Interviewer: The starting design is a nanobody against RimI, a ribosomal protein S18 acetylase from Hyphomicrobiales.

The target: MSAVVIDIRYAEHSDATAIADVHERSWSEAYAGILPAVALRQMVARHGPRHWVEVIGRRRNVLVLEVGGVIAGYATFGVARQRSHARTAEIYELYLLPEYQGIGGGRLLFEETCRTLKERGFTRLIVRALTENARALEFYERRGGEIRSMAQTLFGERRMPVAVFSFKL

The nanobody: QLQLVESGGGLVQAGGSMRLSCAASGFSDNDPFGWHRQAPGKQRELVAKIGGGSSYYDDSVKGRFTISRDNTKNTVYLQMNSLKVEDTAVYYCAALKEEGSSYKLYWGQGTQVTVSS

The predicted pose of the binder on its target:
Amino acid sequence: MSAVVIDIRYAEHSDATAIADVHERSWSEAYAGILPAVALRQMVARHGPRHWVEVIGRRRNVLVLEVGGVIAGYATFGVARQRSHARTAEIYELYLLPEYQGIGGGRLLFEETCRTLKERGFTRLIVRALTENARALEFYERRGGEIRSMAQTLFGERRMPVAVFSFKL
Amino acid sequence: QLQLVESGGGLVQAGGSMRLSCAASGFSDNDPFGWHRQAPGKQRELVAKIGGGSSYYDDSVKGRFTISRDNTKNTVYLQMNSLKVEDTAVYYCAALKEEGSSYKLYWGQGTQVTVSS
């Protein structure tokens, strides 16, 4: 029997390559068969290590899930992107490497992100999930999210329907 | 004191069935458990998990595998039916446990499952 420590911490610039790897692998697994292959490759190409150095460097809006020293997941978050009630936050991305899904890491990452946002004075949280991503829908429903509306988002040039989950912080 | 011990692996023909057991001493009824597998040359992947009153299955095993938990025996099971050659792997029991202010992920030693054609 062996044990590994799970830690959730703010991302550092040295994590940029590992976060890019999580993005590429998690998106390839989650969106194959949902997005056209060309669009998926373009989205992944725009989210390489240089992108993550920039995102990490601006403010403390990225948490990483570290499992036994491996960066196995990340969450990006901030102020809600669309005009909404004051003190509304949004999780923009929450992804784990496929081999690290199912060990409770997603729940822990989500909970720590919510705790961080609550400490910053946010009172509500929204999350957008593609209606075709059944795993994400189940995840946010199990976390107590309520679908308050339906919307659309762009992946490349495709408009894709999303469910907008709401959480009270 | 804490232990995760897998058993029940072995050789089976394609189309057959097998049940894996994970004896879990020192864990609480609320600790989540999962079965993972690792085929030669591949990364370890989730197969099934149980916790919070529900179960999850990877798409590759849905309808064929069932995870269950017997708290009176401190044992987690993986029932594997309609086995395929692609299911050949080492199967690991995993548990997530809160210890003080942190979480630890525990892995058993693994048990080999070999599915022959």

How does it sit?

Designer: Every structure and outcome here is a computed prediction, not a measurement. Numbering is sequential along each chain and follows no antibody scheme. Binder Y103 and L105 in CDR3, with framework W107, pair backbone to backbone with I6, V4 and S2 of the target's N-terminal strand. Binder H36, L46, K49 and L96 gather around the target's G102 to G104 loop, while CDR2 hydrogen-bonds to target R135 and R142.

Interviewer: What does the first trial, L105D+Y106M, do?

Designer: It gives a far poorer predicted binder, with no reliable placement. Binder L105 originally rests against target V4, I6 and I103, and Y106 against M1 and A3. A charged aspartate probably suits that greasy patch badly, though either mutation could contribute.

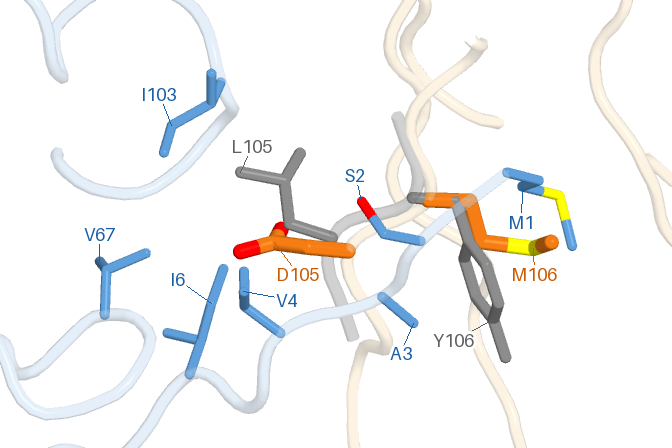
L105D+Y106M overlaid on the earlier pose near target M1, V4 and I103, with old side chains gray, new ones orange and target residues blue. These views use one predicted model apiece and draw its polar contacts as dashes; the text goes by what most predictions agree on, which may be fewer bonds.

Interviewer: And S54G+L96T?

Designer: The predicted effect is negative, and the pose is uncertain. Glycine lacks the hydroxyl of binder S54, which bonds to target R142, and threonine offers less nonpolar surface than L96 does to target I103 and G104. Either loss might matter.

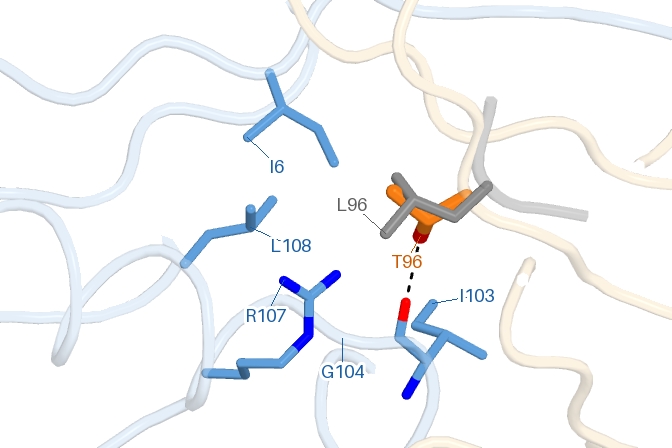
L96T beside target I103, G104 and L108.

Interviewer: What about L105I+Y106R?

Designer: The calculation strongly disfavors it and settles on no clear pose. Isoleucine stays hydrophobic but branches nearer the backbone, while arginine brings charge where the tyrosine covers target M1 and A3. Shape, charge or both may be responsible.

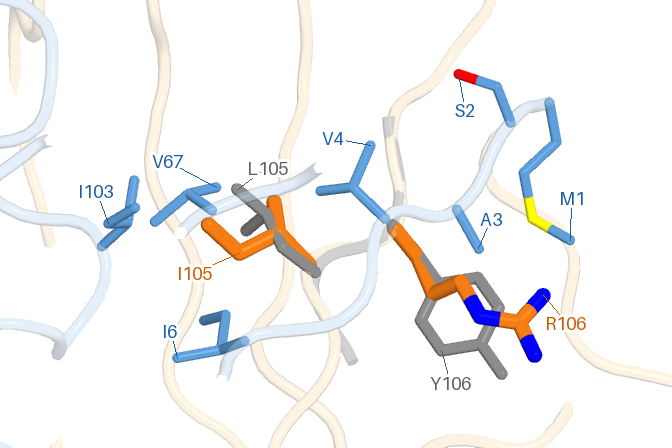
L105I+Y106R overlaid on the earlier pose near target M1, A3, V4 and I6.

Interviewer: How does Y103L+Y106K fare?

Designer: It is predicted to be highly deleterious. The binder gives up rings that lie against target L108 and against M1 and A3. They may steady the strand pairing, but the new contacts are too uncertain to read.

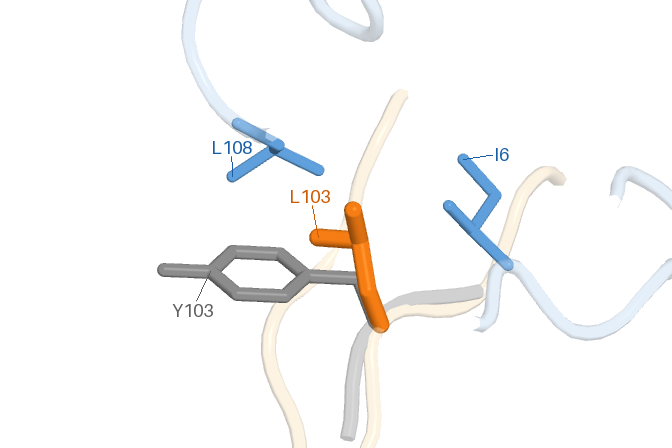
Y103L overlaid on the earlier pose beside target I6 and L108.

Interviewer: And Y103D+Y106I?

Designer: This is a much poorer predicted binder, without a dependable pose. The same rings go, and an aspartate would presumably make a poor neighbor for the target's nonpolar L108.

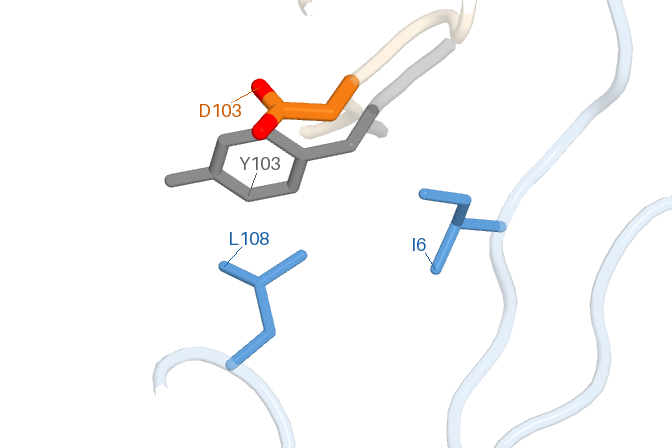
Y103D overlaid on the earlier pose beside target I6 and L108.

Interviewer: What happens with L96F+L105F?

Designer: The predicted effect is strongly negative. Both binder leucines touch target I103, and the variant cannot be placed with confidence. Phenylalanine is also hydrophobic, so its bulk or shape is the likelier problem.

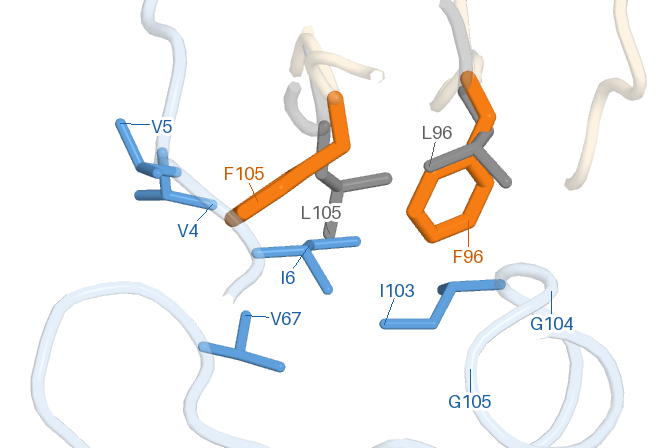
L96F+L105F overlaid on the earlier pose near target V4, I6, I103 and G104.

Interviewer: What of Y103A+Y106I?

Designer: It is heavily disfavored by the calculation, leaving the binding mode unresolved. Alanine can still offer backbone bonds to target I6 but hardly reach L108. Side-chain packing probably matters at binder position 103, 106 or both.

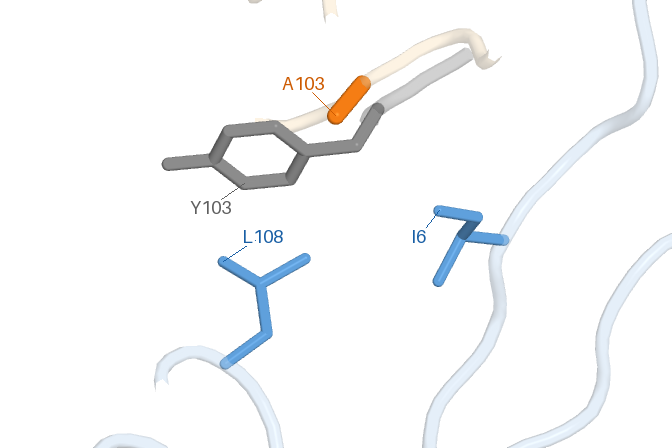
Y103A overlaid on the earlier pose beside target I6 and L108.

Interviewer: And S54F+L96F?

Designer: That pair is predicted to be very deleterious, so the starting design remains the running best. Binder F54 cannot keep serine's hydrogen bond to target R142, and F96 may crowd target I103 and G104, although no trustworthy pose confirms this.

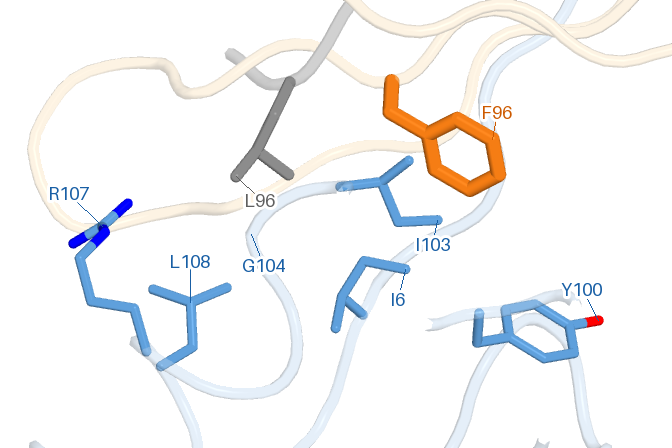
L96F among target I103, G104, R107 and L108.

Interviewer: What does G51Y+E98K do?

Designer: It makes a better predicted binder and becomes the running best. Neither original residue has a steady target contact. Now Y51, in the binder's CDR2, lies against R107 on a target helix, plausibly because aromatic rings suit arginine's flat, charged group. Binder K98 finds no steady partner, yet its contribution cannot be excluded. Elsewhere, binder W107 gains contact with target I103, and Y56 loses its bond to target R135.

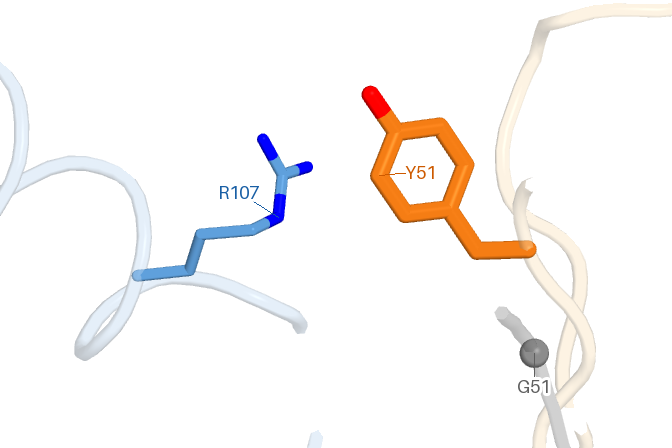
G51Y beside target R107.

Interviewer: On that background, what about L105S+Y106I?

Designer: The calculation disfavors it sharply and offers no firm placement. Binder L105 covers target I6 and I103, which a small polar serine probably cannot do. The ring over target M1 and A3 is lost at the same time.

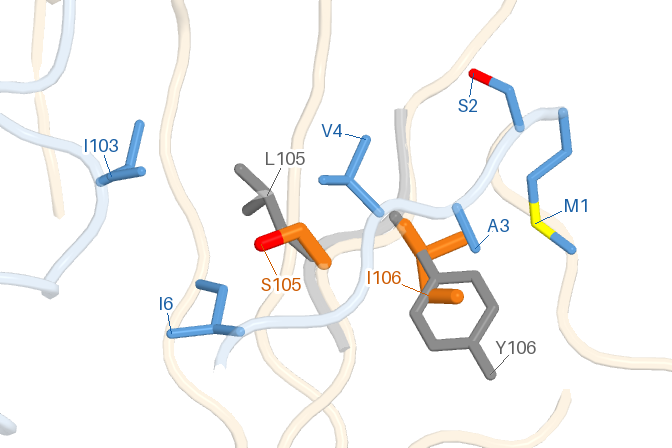
L105S+Y106I overlaid on the earlier pose near target M1, A3, I6 and I103.

Interviewer: And S102H alone?

Designer: It is predicted to be neutral and is not kept. Binder S102 hydrogen-bonds to target D7, whereas histidine only grazes V5, I6 and D7. That bond therefore seems dispensable.

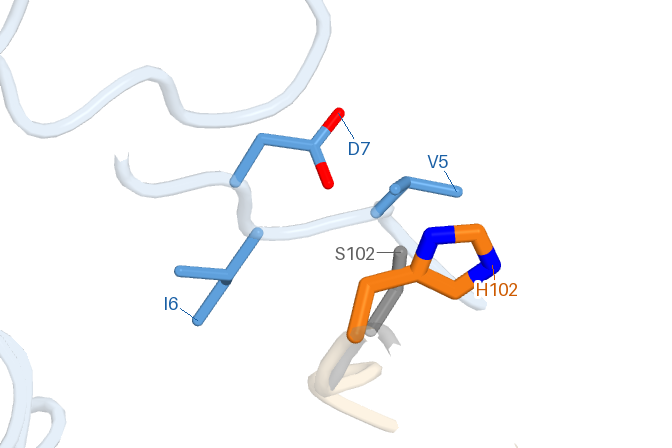
S102H beside target V5, I6 and D7.

Interviewer: How about P32Q+K104V?

Designer: The predicted effect is positive, and both mutations carry forward. In the binder's CDR1, P32 scarcely reaches target R107, while glutamine hydrogen-bonds to it. Binder position 104 shifts its contact from target V5 to A3, and valine's preference for strands may help the pairing. Binder S55 also gains a backbone hydrogen bond to target R142. The credit cannot be divided from this trial.

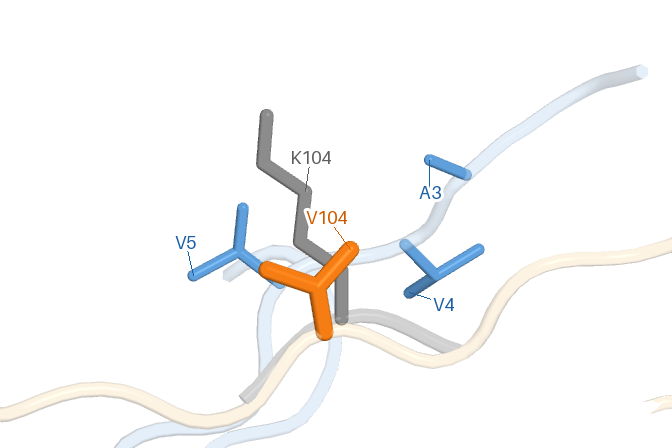
K104V beside target A3, V4 and V5.

Interviewer: What does Q32Y then do?

Designer: It yields a poorer predicted binder, so glutamine stays. Tyrosine bonds to the backbone of target G102 and leans on I103 and G104, but gives up the bond to R107. The new contacts apparently do not repay that loss.

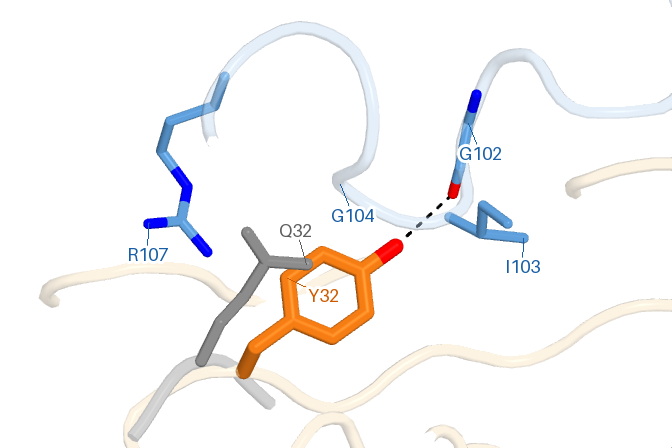
Q32Y near target G102, I103, G104 and R107.

Interviewer: And S55W?

Designer: The calculation is essentially indifferent, and serine stays. Both residues bond to target R142 through the binder's backbone, which may explain why the side chain matters little.

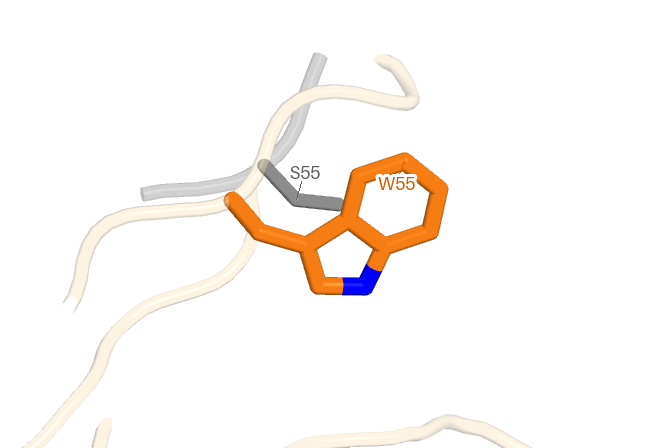
S55W, with no target residue close enough to be drawn.

Interviewer: What about Q32L+S102E?

Designer: It is predicted to be strongly deleterious. The bonds to target R107 and D7 disappear, as does binder S55's bond to R142. The leucine merely brushes the target's G102 to G104 loop, and the glutamate hardly meets V5. Lost hydrogen bonds may explain this, perhaps with repulsion between the glutamate and target D7.

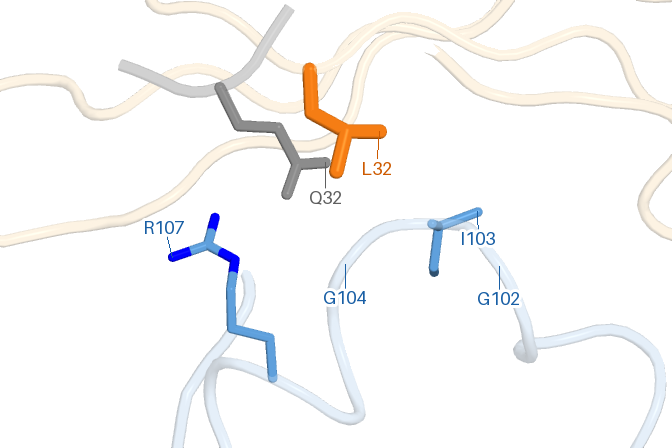
Q32L near target G102, I103, G104 and R107.

Interviewer: And S102L by itself?

Designer: It is favored by the calculation and joins the running best. Leucine trades serine's hydrogen bond to target D7 for packing against V5 and D7. Since histidine's glancing contact changes little, nonpolar coverage of this strand seems to be what helps.

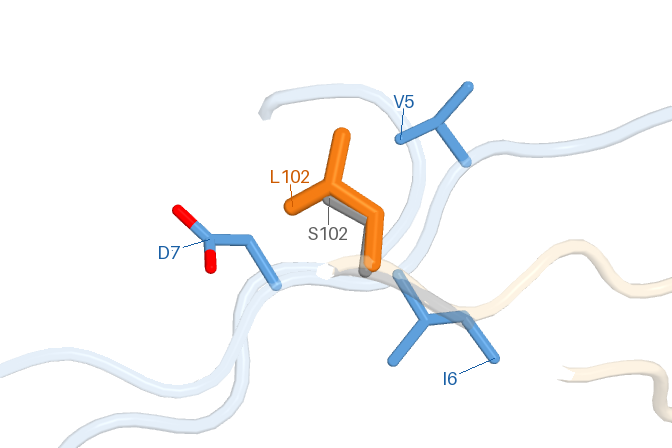
S102L beside target V5, I6 and D7.

Interviewer: How does K49Q+Y106W fare?

Designer: The pair is predicted to be beneficial, and both are kept. Binder K49 only skims target G102 and G104 in this background, whereas glutamine hydrogen-bonds to the G102 backbone, which glycine leaves accessible. Binder W106 covers target M1 and A3 as tyrosine does, with a broader ring. Binder Y103 also gains contact with target I8 and a bond to E112. Either mutation could drive the gain.

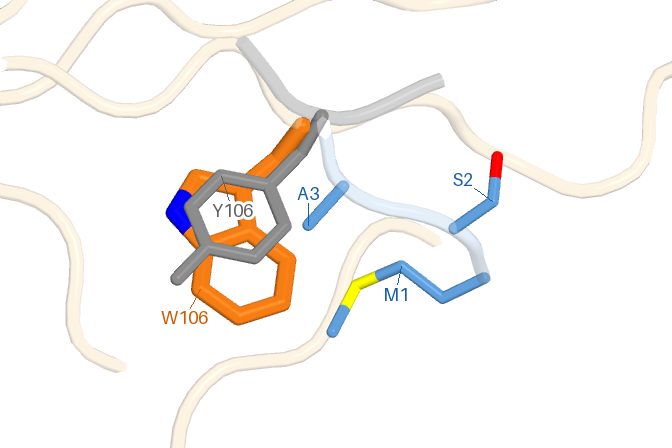
Y106W beside target M1, S2 and A3.

Interviewer: What happens with Y51Q+K98T?

Designer: The result is a far poorer predicted binder. Binder Y51 both lies against target R107 and hydrogen-bonds to it, while glutamine makes only faint contact. Binder Y103 also loses target I8. Threonine has no steady partner, and removing binder K98's positive charge from beside target R115 might be expected to help. That points toward the lost tyrosine, though neither mutation is isolated.

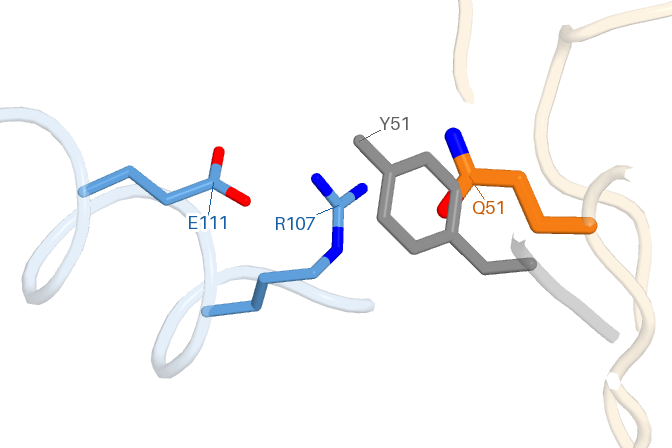
Y51Q beside target R107 and E111.

Interviewer: Which design comes out best overall?

Designer: The one carrying P32Q+K49Q+G51Y+E98K+S102L+K104V+Y106W. It is a far better predicted binder than the start, with a confidently modelled interface.

Its sequence: QLQLVESGGGLVQAGGSMRLSCAASGFSDNDQFGWHRQAPGKQRELVAQIYGGSSYYDDSVKGRFTISRDNTKNTVYLQMNSLKVEDTAVYYCAALKKEGSLYVLWWGQGTQVTVSS

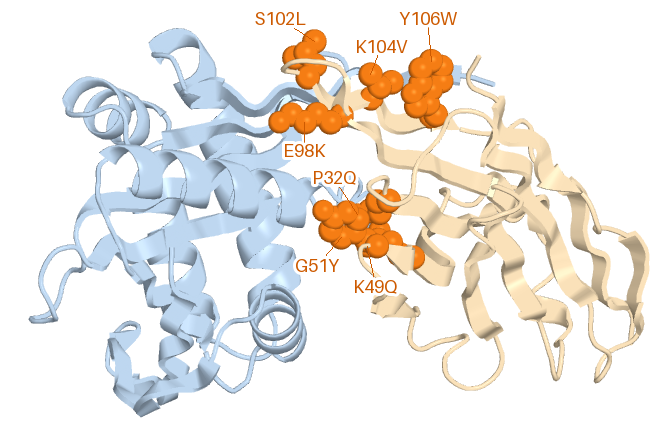
The whole final complex, with the target pale blue, the binder pale orange and side chains that differ from the start as orange spheres.

Interviewer: So what does this target want from a binder?

Designer: The predictions favor backbone pairing between binder positions 103, 105 and 107 and the target's N-terminal strand. Along that stretch they favor leucine at 102, tyrosine at 103, leucine at 105 and an aromatic ring at 106, with leucine at 96 against target G104 and L108. Around the target's loop and R107, they favor hydrogen-bonding side chains: glutamine at binder positions 32 and 49, and tyrosine at 51.

They disfavor variants that remove the ring at 106 while also changing 103 or 105, that put threonine or phenylalanine at 96, or that give up contacts with target R107. Among these preferences, only those at 32 and 102 rest on single mutations, so the others are best read as predictions about combinations.